# Side-chain preferences of an antibody Fv modelled against RlpA

The target was the bacterial endolytic peptidoglycan transglycosylase RlpA.

Target sequence: MVAAGGTAAIAKTEKGRASWYAMTSRTASGERANPNAMTAAHRRLKFGTRVKVTNKRNGRSVVVCINDRGPFVRGRIIDVTRAAAKELGFIRAGSVMVDVDVVGRETDGCA

Starting Fv, numbered sequentially along each chain: VH: QITLKESGPTLVKPTQTLTLTCTFSGFPLDDPLLDVSWIRQPPGKALEWLASIDALDAKDYNPSLKSRLTVTKDTSKNQVVLTMTNMDPVDTATYYCARVDGIIIDYWGQGTLVTVSS VL: DIQMTQSPSSLSTSVGDRVTITCRASQDIHNFLAWYQQKPGKAPKLLIYDATKLQSGVASRFSGSGSGTDFTFTISSLQPEDVATYFCQQSYSTHYTFGQGTKLEIK

Structure prediction before any mutation:
């Protein structure tokens, strides 16, 4: 299968656990945290990076924008907002195994 | 063996535009975690990050210098180009290009000294 | 932006001595801190990343500690080849900033 018209090579999938949070304090990027926005924290991805997060349990996916640093717990690769966790269907579980695929990056931040 | 090398003029007059080219080898710029960054060091002073460009063509600029900087890439040549306008003697520095993996600067070019004087 | 302040600005000590250099960030940067060694006329060399992790190929006498705003770099037993300037760098924000450096010399 050949991907149509890509500018970058095949995206690198990161696998691990996601959790969620609902804080309203300032994020590492300087943006105010908004639990209703489709955003996330990641340890290494640059701010403004957009990732597709796929819940491996149920196959649901969302696109979130990285605007914060973390998580700082071994085995977790991404912390999403409550809104994103709701769409992914893991609010009650608290954490879930996910695939994370980079799909783009906006240098103007997430807003 | 990952290498980066800076090339361009070593002497620039005040108000002129500096254009520097980073030619890299040993890695393709095709991983979303990788970028090529420009960092300068005035003689005897701290390093200062200038700009970055990644595999997705996303560009970041030092806010204090953003109006003077442009970074571009030519993936067919494994090159990244920095343009800095309106050069001033305070911009005299060694200019480095470097590879960044995620947020870790792991390989640096040898650097090129650019002197700005009349 | 995030300011990085190093102490001391210079240090002169003897081979075999323990060397300690500190770095303070103007805000909480968690563990997103790197240490570099730069010899005269050379590009910086990464020694420590994520505040405490030793880069591959770096001698074990180098170490780092700290989190938040206060960080320490240590050389457990100074060797002649360790004469250089050492500096920290925060990678917490996209706008990387560097400490002003500590020049290390041997008496």
């Amino acid at each position: 299968m050949v991907a149509a018209g890509g500018t970058a090579a095949i995206a690198k999938t990161e696998k691990g656990r996601a959790s969620w949070y609902a804080m309203t304090s300032r994020t590492a990027s300087g943006e105010r945290a908004n639990p209703n926005a489709m955003t996330a924290a990641h340890r290494r991805l640059k701010f403004g990076t957009r990732v597709k997060v796929t819940n491996k349990r149920n196959g649901r996916s969302v696109v979130v924008c990285i605007n914060d640093r973390g998580p700082f717990v071994r085995g977790r690769i991404i912390d999403v907002t409550r809104a994103a966790a709701k769409e992914l269907g893991f609010i009650r579980a608290g954490s879930v195994m996910v695939d994370v695929d980079v799909v783009g990056r906006e240098t103007d931040g997430c807003a | 063996q990952i290498t980066l090398k800076e090339s361009g003029p070593t002497l620039v007059k005040p108000t002129q535009t500096l254009t520097l080219t980073c030619t890299f080898s040993g890695f393709p710029l095709d991983d979303p975690l990788l970028d090529v960054s420009w960092i300068r060091q005035p003689p005897g002073k701290a390093l200062e990050w200038l700009a970055s460009i990644d595999a997705l063509d996303a560009k970041d600029y030092n806010p204090s210098l953003k109006s003077r900087l442009t970074v571009t890439k030519d993936t067919s040549k494994n090159q990244v180009v920095l343009t800095m306008t309106n050069m001033d003697p305070v911009d005299t520095a060694t200019y480095y290009c470097a590879r960044v993996d995620g947020i870790i600067i792991d390989y640096w070019g040898q650097g090129t000294l650019v002197t700005v004087s009349s | 932006d995030i300011q990085m302040t190093q102490s001391p600005s210079s240090l002169s000590t003897s081979v075999g001595d323990r060397v300690t250099i500190t770095c303070r960030a103007s805000q909480d940067i968690h563990n997103f801190l790197a240490w570099y060694q730069q010899k005269p006329g050379k590009a910086p060399k990464l020694l420590i990343y994520d505040a405490t992790k030793l880069q591959s190929g770096v001698a074990s006498r180098f170490s780092g500690s700290g989190s938040g705003t206060d960080f320490t770099f240590t050389i457990s037993s100074l060797q002649p080849e360790d004469v250089a300037t050492y500096f920290c760098q925060q990678s917490y924000s996209t706008h990387y900033t560097f400490g002003q450096g500590t020049k290390l010399e041997i008496k």

All structures, and all judgements of whether an edit strengthened, weakened or preserved binding, came from computation rather than measurement.

## The contacts with target Arg105 and Arg69

The first step combined heavy-chain p.Ala58Asn + light-chain p.Tyr92Leu, and predicted binding went down. In the starting design, heavy-chain Ala58 in CDR-H2 rested against target Arg105, while light-chain Tyr92 in CDR-L3 lay against target Ala28 and Arg69 and made a backbone hydrogen bond to the latter. The variant could not be placed reliably on the target, and neither edit could be blamed individually. The starting design remained the running best.

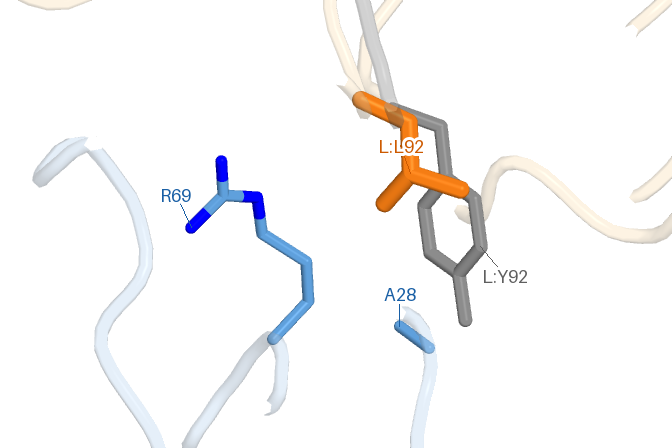
Light-chain p.Tyr92Leu beside target Ala28 and Arg69, with the old side chain in gray, the new one in orange and target residues in blue. These views use one predicted model apiece and draw its polar contacts as dashes; the discussion ignores those that don't recur across predictions.

## The CDR-H1 and CDR-H2 surface

With heavy-chain p.Asp31Asn + p.Leu56His, the binder was expected to bind about as tightly as before. Asp31 in CDR-H1 had formed a salt bridge with target Lys12, whereas the neutral Asn31 only grazed target Ala11. In CDR-H2, His56 sat against target Gly104 as leucine had. The salt bridge appeared dispensable in this pairing, and neither edit was kept.

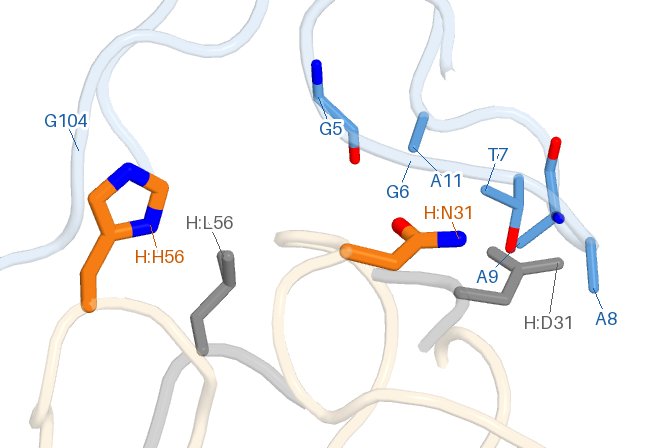
Heavy-chain p.Asp31Asn + p.Leu56His, with target residues including Ala11 and Gly104.

Heavy-chain p.Asp30Ser was likely a wash for predicted binding. Asp30 in CDR-H1 had no consistent partner, and serine merely brushed target Ile10. The acid apparently had little to contribute from this position, and the running best stood.

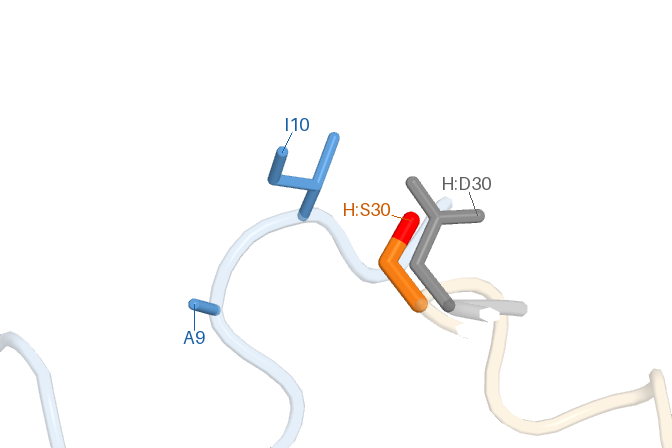
Heavy-chain p.Asp30Ser near target Ala9 and Ile10.

All told, the heavy-chain p.Lys59Ser variant was predicted to bind much as the running best did. Lys59 in CDR-H2 made only glancing contact with target Arg105 and Thr107, and serine retained the touch on Thr107. Removing a positive charge near the arginine brought no evident benefit, and the edit was dropped.

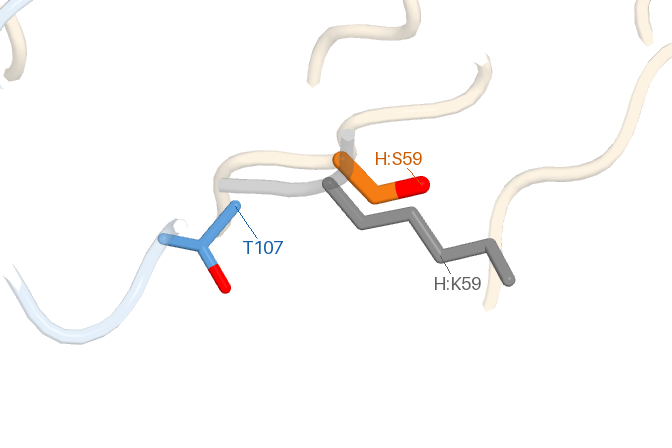
Heavy-chain p.Lys59Ser beside target Thr107.

Modelled engagement of the target by the heavy-chain p.Asp35Ser variant persisted essentially unchanged. Asp35 in CDR-H1 had leaned on target Lys46 and formed a salt bridge with it, while serine scarcely reached that lysine. Ion pairs often repay little more than the cost of shedding their water, which may explain the tolerance. Aspartate stayed in place.

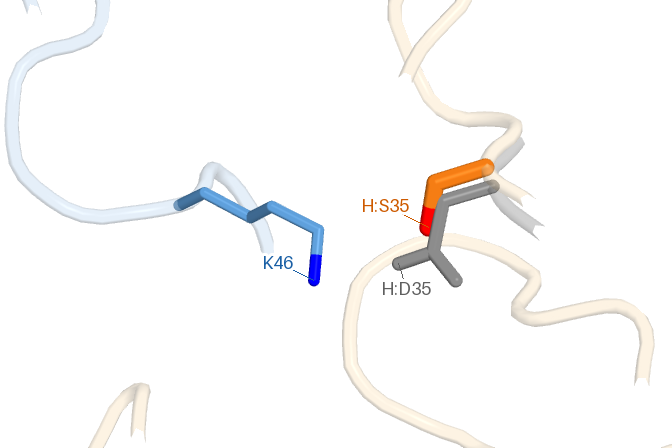
Heavy-chain p.Asp35Ser beside target Lys46.

Carrying heavy-chain p.Leu33Asn + p.Asp35Pro, the binder formed a predicted interaction far weaker than that of the running best. Leu33 had nestled against target Arg44 and Leu45, next to the lysine held by Asp35. No trustworthy pose emerged for the variant, which was discarded. The loss of a hydrophobic side chain, a proline constraining CDR-H1, or both could have been responsible.

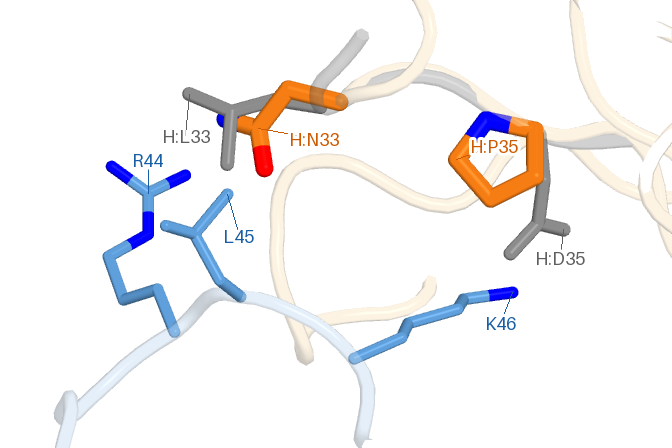
Heavy-chain p.Leu33Asn + p.Asp35Pro laid onto the earlier design's pose, with target Arg44, Leu45 and Lys46.

For heavy-chain p.Lys59Asp, the computed call was that binding fell sharply. The lysine's faint contacts did not explain so large an effect, and the variant's placement was uncertain. Since serine had been tolerated here, the arrival of aspartate probably mattered more than the loss of lysine. Another acid near heavy-chain Asp54, Asp57 and Asp60 might have unsettled CDR-H2. The edit was rejected.

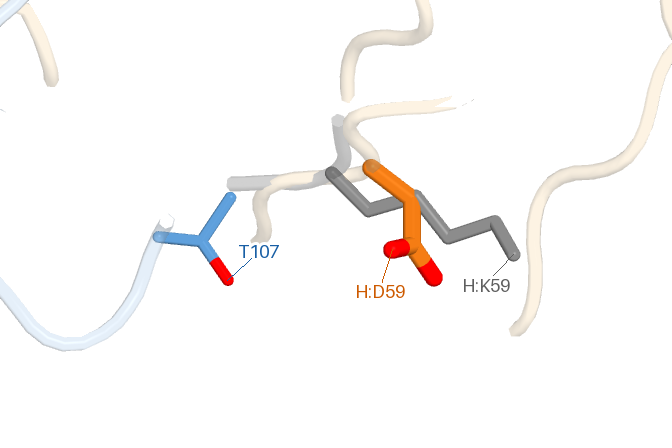
Heavy-chain p.Lys59Asp beside target Thr107.

## The light-chain loops around target Arg69

With light-chain p.Ser93Gly, the binder was expected to bind more tightly. Ser93 in CDR-L3 had skimmed target Phe47, and glycine touched Phe47 and Ala28 just as lightly, so the larger changes lay elsewhere. Light-chain Thr94 settled against target Ser29 and Phe47, and heavy-chain Gly102 gained a backbone hydrogen bond to target Lys46, although light-chain Tyr92 lost its bond to target Arg69. Glycine's small size and backbone freedom may have let the loops seat differently. This variant became the running best.

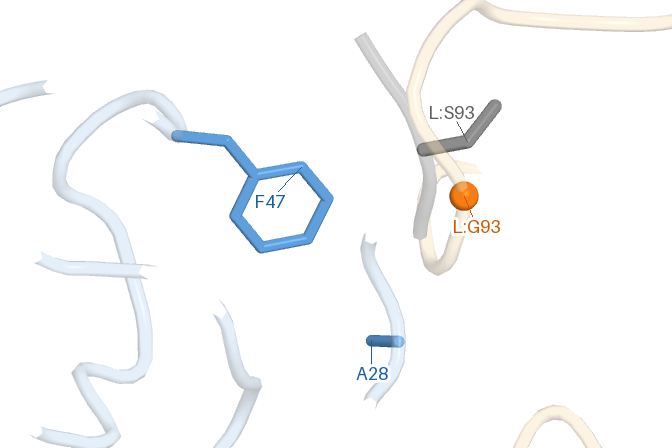
Light-chain p.Ser93Gly with target Ala28 and Phe47.

Light-chain p.His30Tyr + p.Ser91Gln was predicted to be a setback. Tyr30 in CDR-L1 met target Phe72 as histidine had, and Gln91 in CDR-L3, like serine, hardly touched target Arg69. Elsewhere, light-chain Thr94 lost its packing with target Ser29 and Phe47, as did heavy-chain Leu33 with target Arg44. The added bulk may have shifted the fit, but the step did not separate the edits, and both were dropped.

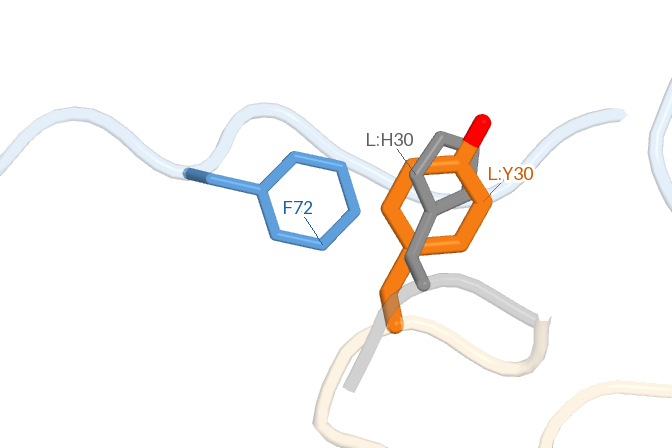
Light-chain p.His30Tyr beside target Phe72.

On balance, the light-chain p.Tyr92Leu variant was computed to bind more weakly than the running best. Leucine stayed against target Arg69 and even restored the backbone hydrogen bond, but it gave up the contact with target Ala28. Light-chain Thr94 also exchanged target Ser29 and Phe47 for Lys46. Tyrosine was retained, its broad ring seemingly better suited to spanning Ala28 and Arg69 than a branched aliphatic group.

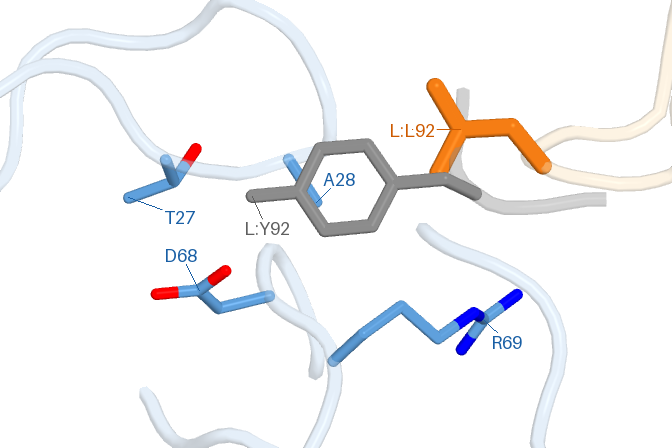
Light-chain p.Tyr92Leu among target Thr27, Ala28, Asp68 and Arg69.

## CDR-H1 and the contacts along target Arg43 to Lys46

Heavy-chain p.Asp30Ser was tried again, now alongside light-chain Gly93, and predicted engagement held steady. Aspartate and serine both just reached target Ile10. Heavy-chain Leu33 lost its packing against target Arg44, as it had in several neutral steps, which suggested that this particular contact was expendable. The edit was not carried forward.

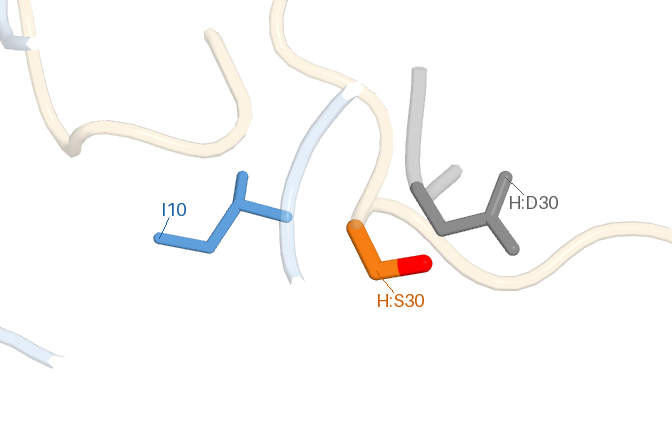
Heavy-chain p.Asp30Ser beside target Ile10.

Carrying heavy-chain p.Ile103Thr, the binder formed a modelled interaction stronger than that of the running best. Ile103 in CDR-H3 had pressed against target Arg44, and threonine hydrogen-bonded to it instead. A smaller side chain bearing a hydroxyl plausibly suited this charged neighbour better. Heavy-chain Asp54 also gained contact with target Lys46. Light-chain Thr94 lost its packing with target Ser29 and Phe47, so those contacts were evidently not essential. The edit joined the running best.

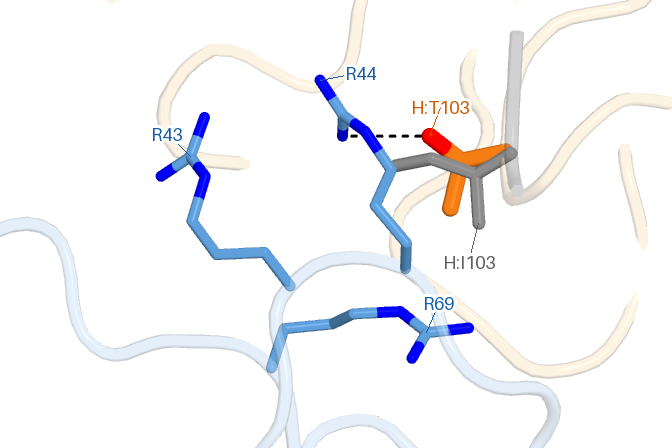
Heavy-chain p.Ile103Thr with target Arg43, Arg44 and Arg69.

For heavy-chain p.Pro28Ser, predicted binding was flat. Neither residue made lasting contact with the target from this part of CDR-H1, and the loop apparently did not depend on the proline's rigidity. The running best was unchanged.

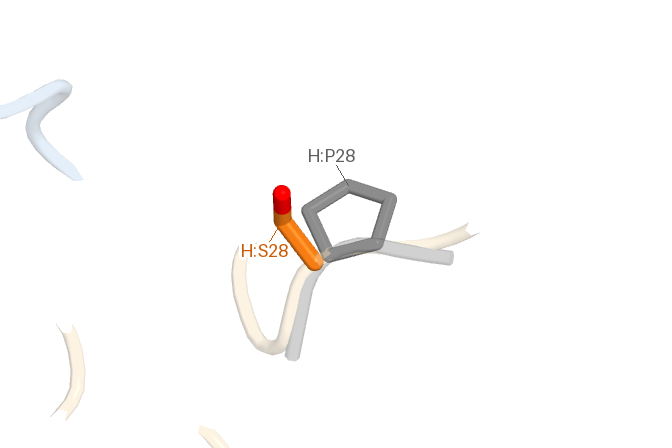
Heavy-chain p.Pro28Ser, with no target residue close enough to be drawn.

With light-chain p.Phe32Tyr + p.Asp50Glu, the binder was expected to hold the target more tightly. Tyr32 in CDR-L1 preserved the ring's contacts with target Arg43, Arg69 and Phe72 and added a hydrogen bond to the Arg43 backbone. In CDR-L2, Asp50 had formed a salt bridge with target Arg44, whereas Glu50 found no stable partner. Arg44 paired instead with heavy-chain Asp101 and lost its hydrogen bond to heavy-chain Thr103. The new hydroxyl offered an attractive explanation, but its effect could not be separated from this rearrangement. Both edits were carried forward.

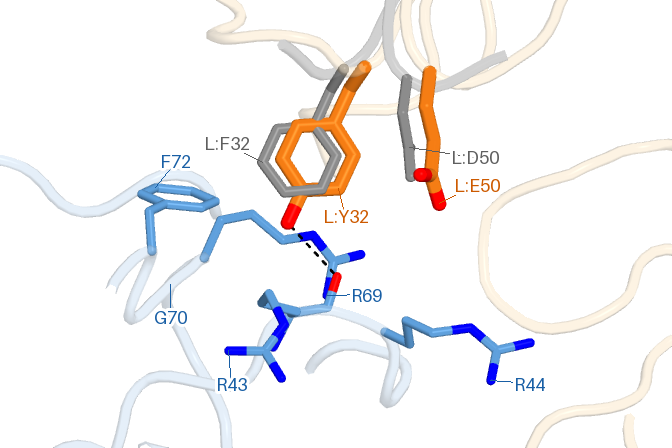
Light-chain p.Phe32Tyr + p.Asp50Glu with target Arg43, Arg44, Arg69, Gly70 and Phe72.

Heavy-chain p.Leu33Asn, made on its own, was predicted to be a severe setback. Leucine had fitted against target Arg44 and Leu45 and made a backbone hydrogen bond to Lys46, but asparagine only grazed Leu45. Backbone hydrogen bonds from heavy-chain Lys59 to target Thr107 and from heavy-chain Gly102 to target Lys46 also disappeared. This spread of losses suggested that the leucine was a hydrophobic anchor for the neighbouring loops as well as its own. The edit was rejected.

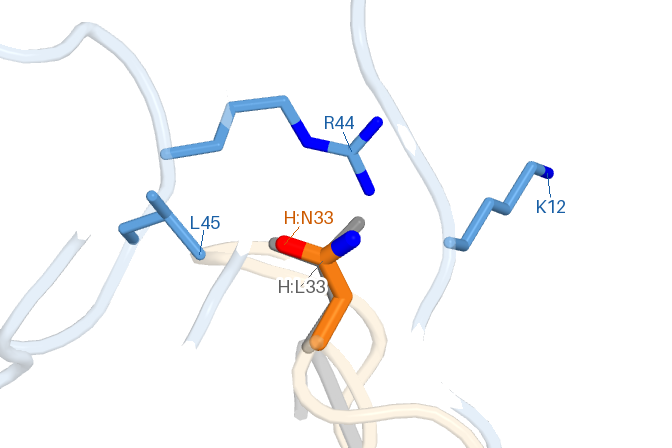
Heavy-chain p.Leu33Asn with target Lys12, Arg44 and Leu45.

## The interface as a whole

The best design carried heavy-chain p.Ile103Thr and light-chain p.Phe32Tyr + p.Asp50Glu + p.Ser93Gly, and it was predicted to bind far better than the starting Fv.

Final sequence: VH: QITLKESGPTLVKPTQTLTLTCTFSGFPLDDPLLDVSWIRQPPGKALEWLASIDALDAKDYNPSLKSRLTVTKDTSKNQVVLTMTNMDPVDTATYYCARVDGTIIDYWGQGTLVTVSS VL: DIQMTQSPSSLSTSVGDRVTITCRASQDIHNYLAWYQQKPGKAPKLLIYEATKLQSGVASRFSGSGSGTDFTFTISSLQPEDVATYFCQQSYGTHYTFGQGTKLEIK

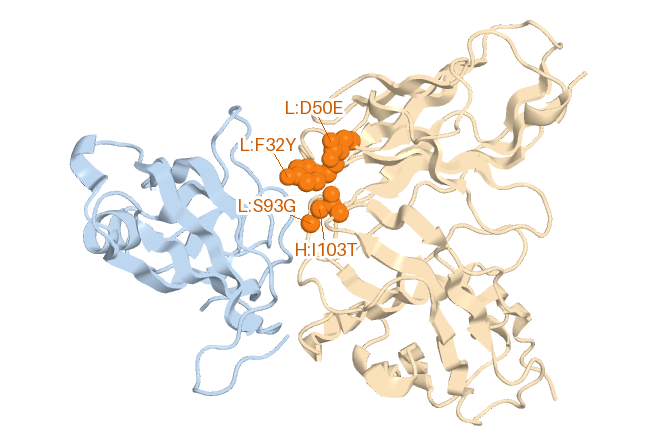
The final complex, with the target in pale blue, the binder in pale orange and side chains that differ from the start as orange spheres.

The predictions favored a binder that met this basic surface with hydrophobic and aromatic anchors. The clearest were leucine at heavy-chain 33, against target Leu45, and tyrosine at light-chain 92, across target Ala28 and Arg69. They also favored glycine at light-chain 93 and a small polar threonine at heavy-chain 103, although its hydrogen bond did not persist. Tyrosine at light-chain 32, which shared target Phe72 with light-chain His30, was supported only together with glutamate at light-chain 50.

Heavy-chain acids supplied the complementary charge: Asp31 paired with target Lys12, Asp35 with target Lys46, Asp54 and Asp60 with target Arg105, and Asp101 with target Arg44. Of these, Asp31 and Asp35 each gave way to a neutral polar residue without evident cost, and the others went untested. The predictions argued against asparagine at heavy-chain 33, with or without proline at 35, leucine at light-chain 92, and the joint enlargement of light-chain 30 and 91. They also strongly disfavored aspartate at heavy-chain 59, despite the positive charge of the target surface nearby.